Side-chain replacements in a nanobody against a Facklamia protein

A helical glutamate stood out at the site modelled on the bacteriocin transport accessory protein from Facklamia: it formed hydrogen bonds to the backbone of one nanobody loop, CDR1, and a salt bridge to another, CDR3. None of these nanobodies was made or assayed, and all structures and binding effects were computed.

The target sequence was: MTTENEFLQIAEASFQAVDAEQAQALLDKKAGDLIFVARETCPYCRKFIKRLAKTTEEHSIPVYFLHSQVDDPAQSEATQALRDRYDLKTVPSLIYQDQEGVHTVSDSSMKPEDILAFLNR

The starting nanobody was: EVQLVESGGGLVQPGGSLRLSCAASGFTSHALTMSWVRQAPGKGLEWVATIYIYINRTDYVDSVKGRFTISRDNAKKSLYLQMNSLRAEDTAVYYCARGGEYLRSLDYRGQGTLVTVSS

Co-folded model of the target and the binder:
Amino acid sequence: MTTENEFLQIAEASFQAVDAEQAQALLDKKAGDLIFVARETCPYCRKFIKRLAKTTEEHSIPVYFLHSQVDDPAQSEATQALRDRYDLKTVPSLIYQDQEGVHTVSDSSMKPEDILAFLNR
Amino acid sequence: EVQLVESGGGLVQPGGSLRLSCAASGFTSHALTMSWVRQAPGKGLEWVATIYIYINRTDYVDSVKGRFTISRDNAKKSLYLQMNSLRAEDTAVYYCARGGEYLRSLDYRGQGTLVTVSS
Repeated sequence: MTTENEFLQIAEASFQAVDAEQAQALLDKKAGDLIFVARETCPYCRKFIKRLAKTTEEHSIPVYFLHSQVDDPAQSEATQALRDRYDLKTVPSLIYQDQEGVHTVSDSSMKPEDILAFLNR
Repeated sequence: EVQLVESGGGLVQPGGSLRLSCAASGFTSHALTMSWVRQAPGKGLEWVATIYIYINRTDYVDSVKGRFTISRDNAKKSLYLQMNSLRAEDTAVYYCARGGEYLRSLDYRGQGTLVTVSS
């Protein structure tokens, strides 16, 4: 079972951490950059992260990590504002924006093929 | 490119103290985890301590708990290891790195700083 510490180490090794301002900039580019919104205290996030990391690494899909709750109140508030803006009520969530619009899913049970289908890949 | 430069090592008697520093350059920000690892003469790398930057969490190998303290100056983005009550078995080259205990991947590592604990 993935621990909270192991979750953070996987995120460090496999993803590029961003703050809310950087995440918003990625979405605004509409280039389909994939953002993973999660936190280590969520059991579903801990189960999902290994599957996400393996799937995206195998397909050379870069993943940006937005930490949904951190100790700095200003950073946590900014992240919550982004989540409210895109209706990301639960974690884990995946979000990207391309020329067709904003795409979101909040489903930790997705298998590799489901993840790839969501990414239209 | 991220560069990590360790400093603060030296020769110290058992029971003494040292403070190690890690300076980063080319760091793109948003490291989630930073660690100290060490390599004693003729041994493999041993994980020593990890700090989880954004949640104020630290973790240590059992042999150094209560003696070593990992910390970070968020303004300077410098990583430190305060080592107290040093023992001969703490003799090693100490490295800072991104990552932690469970993955053991050390993508960025400097030349290290030598700590020798000897009478």

Numbering ran sequentially along each chain, without an antibody scheme. Each variant was made from, and compared with, the working design, meaning the best nanobody so far.

The first variant changed Leu32 to Trp in CDR1. The leucine lay against target Ala11, Glu12, Ala17 and Phe65, with its backbone hydrogen-bonded to Glu12. Predicted affinity fell sharply. No reliable binding arrangement emerged, suggesting that the indole was too large for this mostly nonpolar pocket.

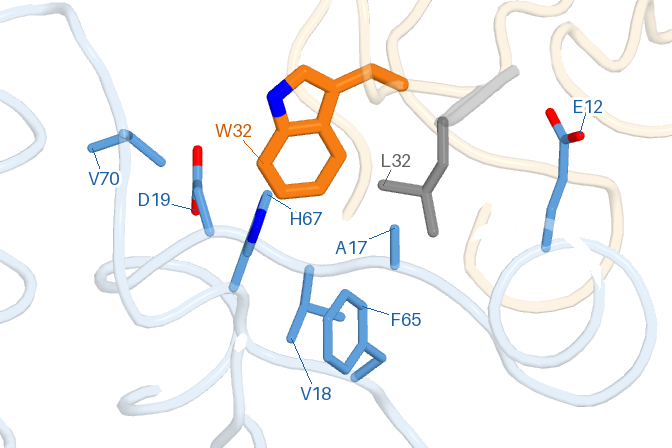
Leu32 (gray) to Trp (orange), with target residues including Glu12, Ala17 and Phe65 in blue. Here and below, any dashes link polar atoms that lie close in one sampled model; only those that persist from model to model count as bonds in the text.

Next door, Ala31 to Tyr replaced a residue that only grazed target Glu12. Computed binding went down, and the nanobody's placement became uncertain. The loop may have lacked room for a ring.

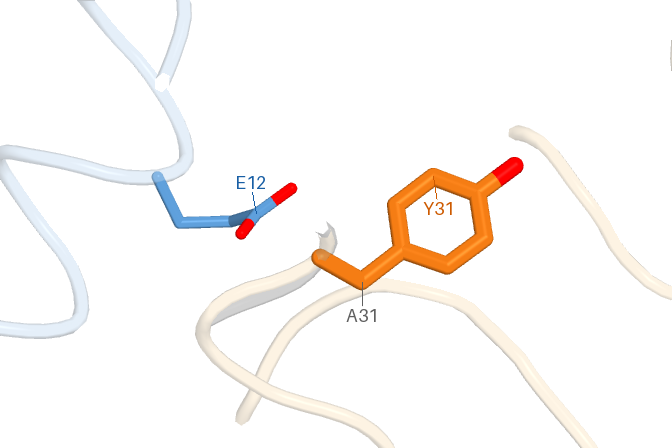
Ala31 to Tyr, beside target Glu12.

Asp107 to Ala altered a CDR3 residue with no persistent target contact. The replacement was computed to be favorable and entered the working design. Alanine made no lasting contact either, and binder Leu103 lost its packing against target Gln9 and Ile10, so the contacts did not explain the gain. Removing negative charge may have suited this acidic site.

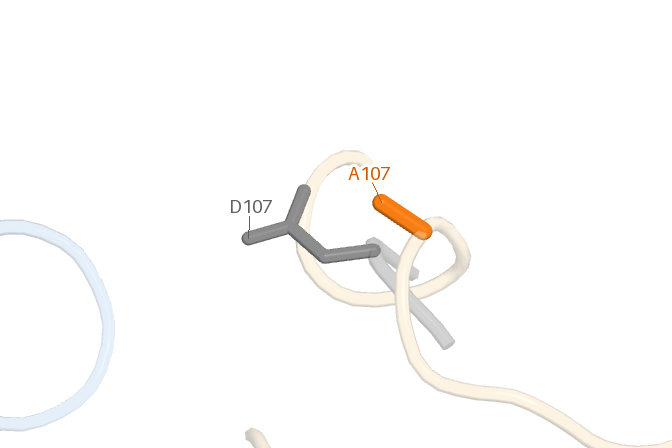
Asp107 to Ala, with no target residue near enough to draw.

Another variant combined His30 to Asn in CDR1 with Tyr102 to Gly in CDR3. The histidine rested on target Ala17 and Val18 and hydrogen-bonded to Gln22; the tyrosine lay against target Glu6 and Gln9. The pair was expected to reduce affinity greatly. No dependable complex was obtained, perhaps because both rings had supplied packing surface, though their effects could not be separated.

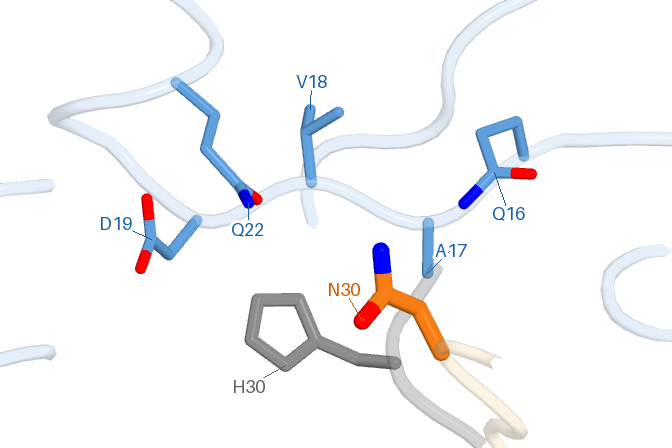
His30 to Asn, near target Ala17, Val18 and Gln22.

Thr33 to Tyr changed a CDR1 residue that touched target Leu8 and hydrogen-bonded through its backbone to Glu12. Computed binding went down steeply, leaving no trustworthy model of the complex. A bulky ring probably could not fit where the backbone approached the helix so closely.

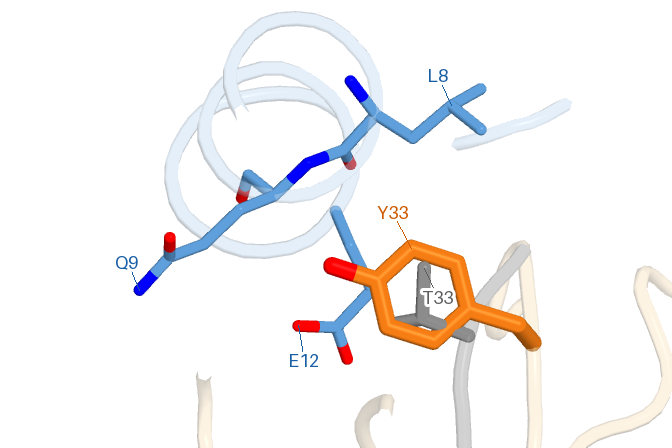
Thr33 to Tyr, with target Leu8, Gln9 and Glu12.

In CDR2, Asp59 to Ser replaced a side chain that brushed target Asn5. Predicted affinity fell. Serine held no consistent contact, and binder His30, Thr33 and Tyr52 lost packing against target Ala17, Leu8 and Asn5, respectively. The aspartate may have helped to seat the wider interface.

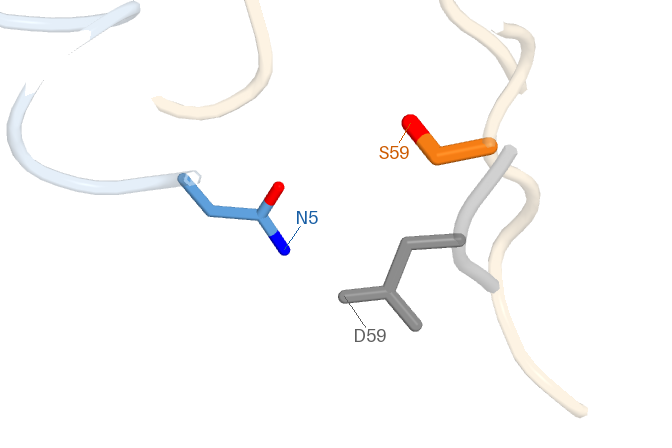
Asp59 to Ser, beside target Asn5.

His30 to Trp was then paired with Arg57 to Phe in CDR2. The histidine met target Ala17, Val18 and Gln22, while the arginine formed a salt bridge with target Glu4 and a hydrogen bond with Asn5. The combination was computed to be strongly unfavorable, and its binding geometry was unresolved. Phenylalanine could not reproduce arginine's polar bonds, and tryptophan may have been too large, but neither was isolated as the cause.

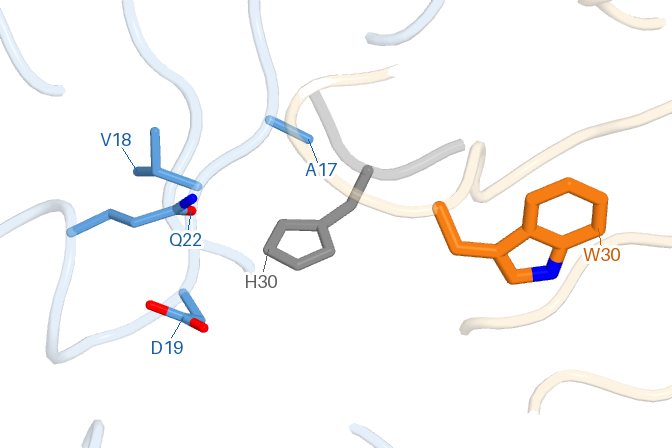
His30 to Trp, overlaid on the earlier design's pose, near target Ala17, Val18 and Gln22.

Ile55 to Val shortened a CDR2 side chain resting against target Leu8 and Glu40. Predicted affinity was essentially unchanged, and isoleucine stayed. Valine only skimmed target Leu8, Glu40, His67 and Asp71, implying that the closer packing contributed little.

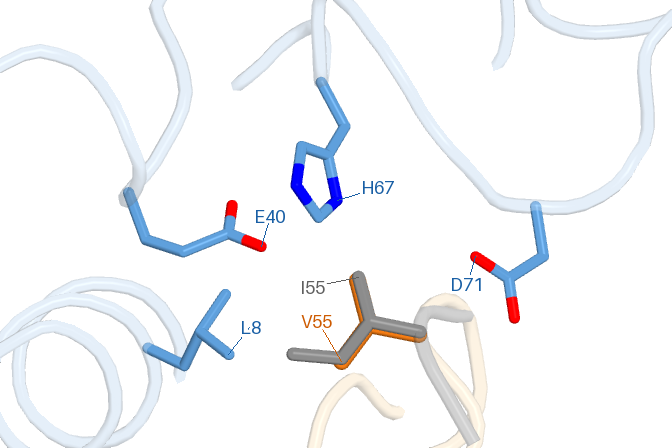
Ile55 to Val, among target Leu8, Glu40, His67 and Asp71.

Ser105 to Tyr enlarged a CDR3 residue that had no regular partner on the target. Computed binding went up, and the tyrosine was carried forward. It packed against target Glu6, Gln9 and Ile10 and hydrogen-bonded to Glu6, apparently spanning a gap that serine could not. Elsewhere, binder His30 gained packing against target Asp19, binder Glu101 gained hydrogen bonds to target Asn5 and Gln9, and binder Ile55 lost packing against target Leu8.

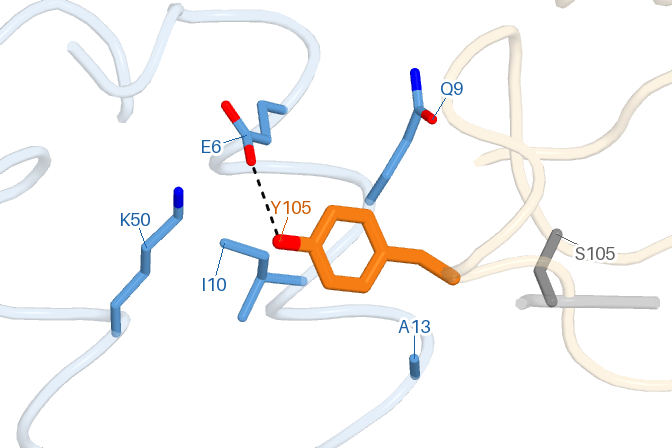
Ser105 to Tyr, with the old binder overlaid on the new pose, beside target Glu6, Gln9 and Ile10.

His30 to Leu was tried alone, replacing the ring that now touched target Ala17, Val18 and Asp19 and hydrogen-bonded to Gln22. Predicted affinity fell a long way, and the nanobody could not be placed with confidence. Histidine's combination of a compact ring and polar nitrogens probably mattered, a reading consistent with the paired asparagine and tryptophan variants.

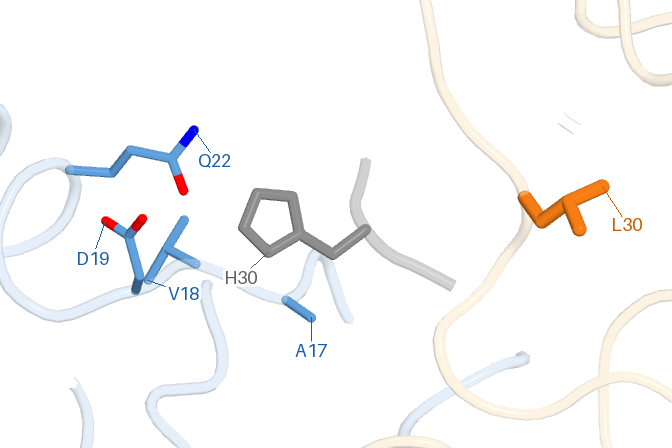
His30 to Leu, overlaid on the earlier design's pose, with target Ala17, Val18, Asp19 and Gln22.

Glu101 to Lys reversed a charge in CDR3. The glutamate lay against target Asn5 and hydrogen-bonded to it and to Gln9, which its backbone also engaged. The replacement was expected to reduce affinity severely. No convincing complex remained. Lysine's side chain could not accept hydrogen bonds, which may have outweighed any attraction to the acidic surface.

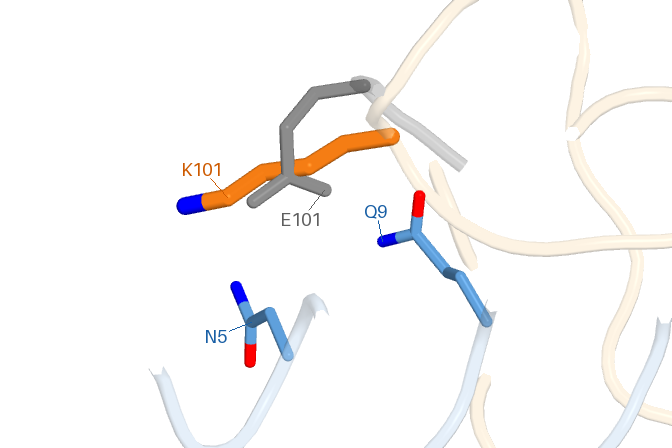
Glu101 to Lys, overlaid on the earlier design's pose, near target Asn5 and Gln9.

Asp59 to Gly came together with Tyr105 to Trp. The aspartate by now hydrogen-bonded to target Asn5, and the tyrosine engaged target Glu6, Gln9 and Ile10. Computed binding went down sharply, with no reliable geometry to inspect. A loosened backbone at position 59, a larger ring lacking the hydroxyl at 105, or both could have been responsible.

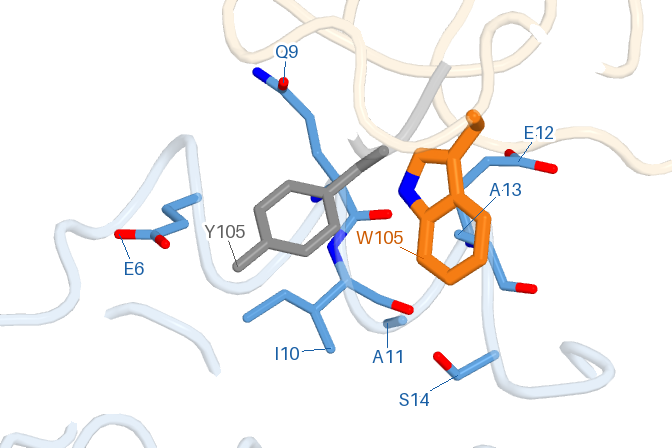
Tyr105 to Trp, overlaid on the earlier design's pose, along target Glu6, Gln9, Ile10 and Ala13.

The next variant joined Thr33 to Val with Arg104 to Lys in CDR3. The threonine met target Leu8 and, through its backbone, Glu12; the arginine formed a salt bridge with target Glu6 but sat near the target's positively charged Lys50. Predicted affinity rose, and both replacements were kept. Valine retained the backbone bond and packed against target Leu8, Gln9 and Glu12, while lysine scarcely reached Glu6. Binder Glu101 lost hydrogen bonds to target Asn5 and Gln9, and binder Tyr102 lost packing against Asn5. Unlike tyrosine, valine matched threonine's size, so the gain may have come from snug nonpolar packing, from less repulsion at position 104, or from both.

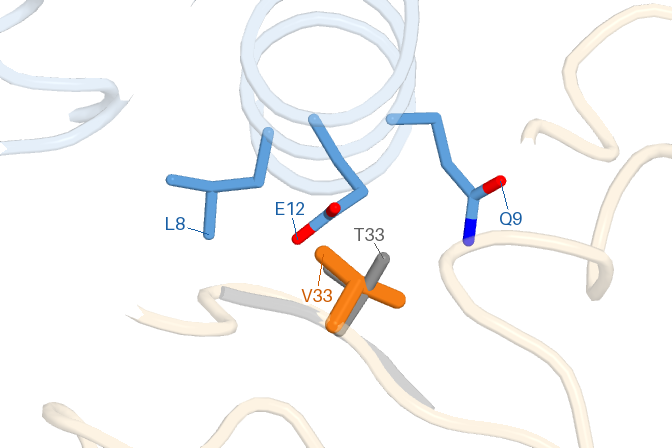
Thr33 to Val, with target Leu8, Gln9 and Glu12.

Tyr52 to Gln in CDR2 was combined with Lys104 to His. The tyrosine lay across target Asn5 and Leu8 and hydrogen-bonded to Gln9, whereas the lysine only grazed target Glu6. The pair was computed to be highly unfavorable. Glutamine touched target Leu8 and hydrogen-bonded to Asn5, and the new histidine found no stable partner. Binder Tyr102 gained contacts with target Asn5 and Gln9, but binder His30 lost a backbone hydrogen bond to target Ala17 and its packing against Ala17 and Val18. Losing the ring at position 52 may have shifted the nanobody, although an effect of position 104 could not be excluded.

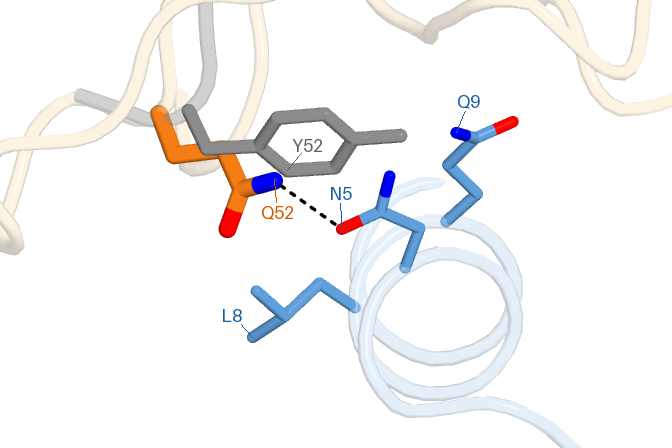
Tyr52 to Gln, near target Asn5, Leu8 and Gln9.

Arg98 to Lys changed the CDR3 residue that lay against target Glu12 in a salt bridge. Computed binding went down. Lysine preserved those interactions, but binder Ser29 lost packing against target Gln16, and binder His30 lost its backbone bond to target Ala17. Arginine's broad guanidinium group may have held a geometry that better suited CDR1.

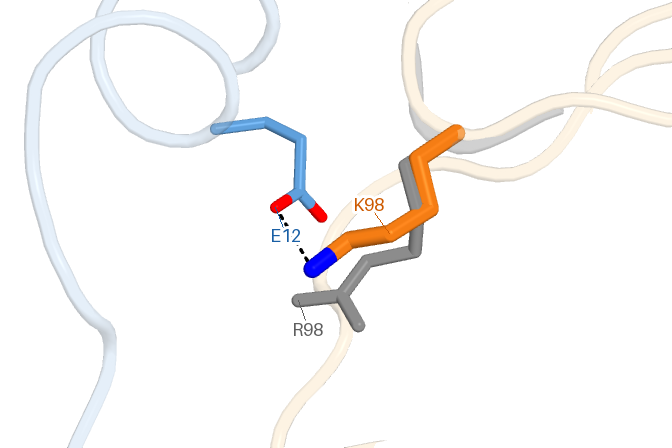
Arg98 to Lys, beside target Glu12.

Ile55 to Val was repeated in the updated working design, where isoleucine again touched target Leu8 and Glu40. Predicted affinity held roughly level, and the replacement was not adopted. Valine's contacts with target Leu8, Glu40, His67 and Asp71 were faint, again suggesting that the extra carbon mattered little.

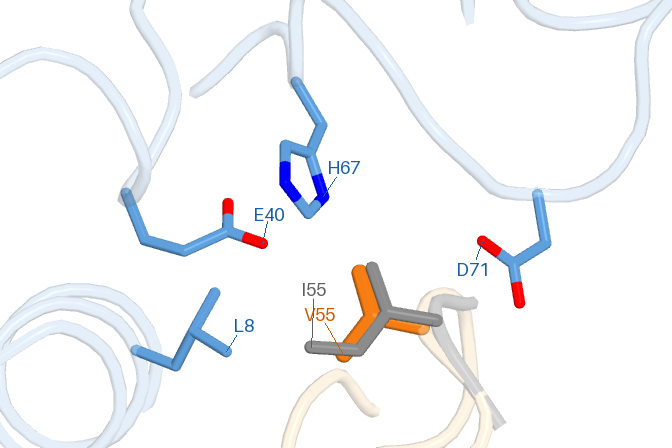
Ile55 to Val, with target Leu8, Glu40, His67 and Asp71.

The best design overall carried Thr33 to Val, Arg104 to Lys, Ser105 to Tyr and Asp107 to Ala. Its predicted binding ranked far above that of the start, and its interface was modelled with confidence.

Its sequence was: EVQLVESGGGLVQPGGSLRLSCAASGFTSHALVMSWVRQAPGKGLEWVATIYIYINRTDYVDSVKGRFTISRDNAKKSLYLQMNSLRAEDTAVYYCARGGEYLKYLAYRGQGTLVTVSS

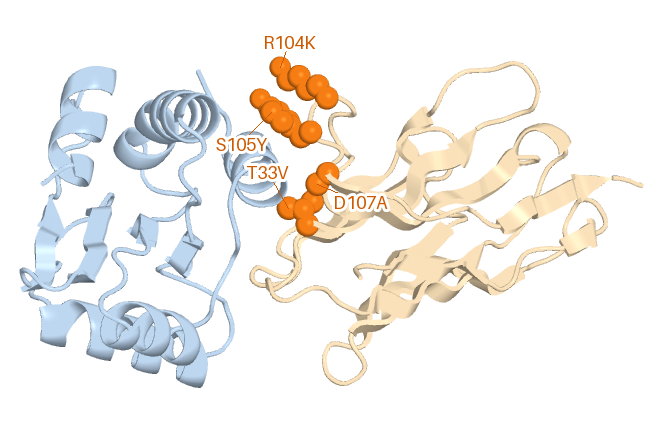
The whole final complex, with the target pale blue, the binder pale orange and side chains differing from the start as orange spheres.

The predictions favored a binder that gripped target Glu12 with Arg98 and the CDR1 backbone, using the modest aliphatic side chains of Leu32 and Val33 for packing. They also favored histidine at position 30, against target Ala17, Val18 and Gln22, and tyrosines at 52 and 105, which combined packing with hydrogen bonding along the helix. Binder Arg57 and Asp59 supplied polar partners for target Glu4 and Asn5, although positions 52 and 57 were varied only in pairs. Alanine was preferred to aspartate at 107, and position 55 accepted either isoleucine or valine. The predictions argued against bulky rings at positions 31 to 33, against lysine at 98 or 101, and against assuming that added positive charge would always suit this acidic target.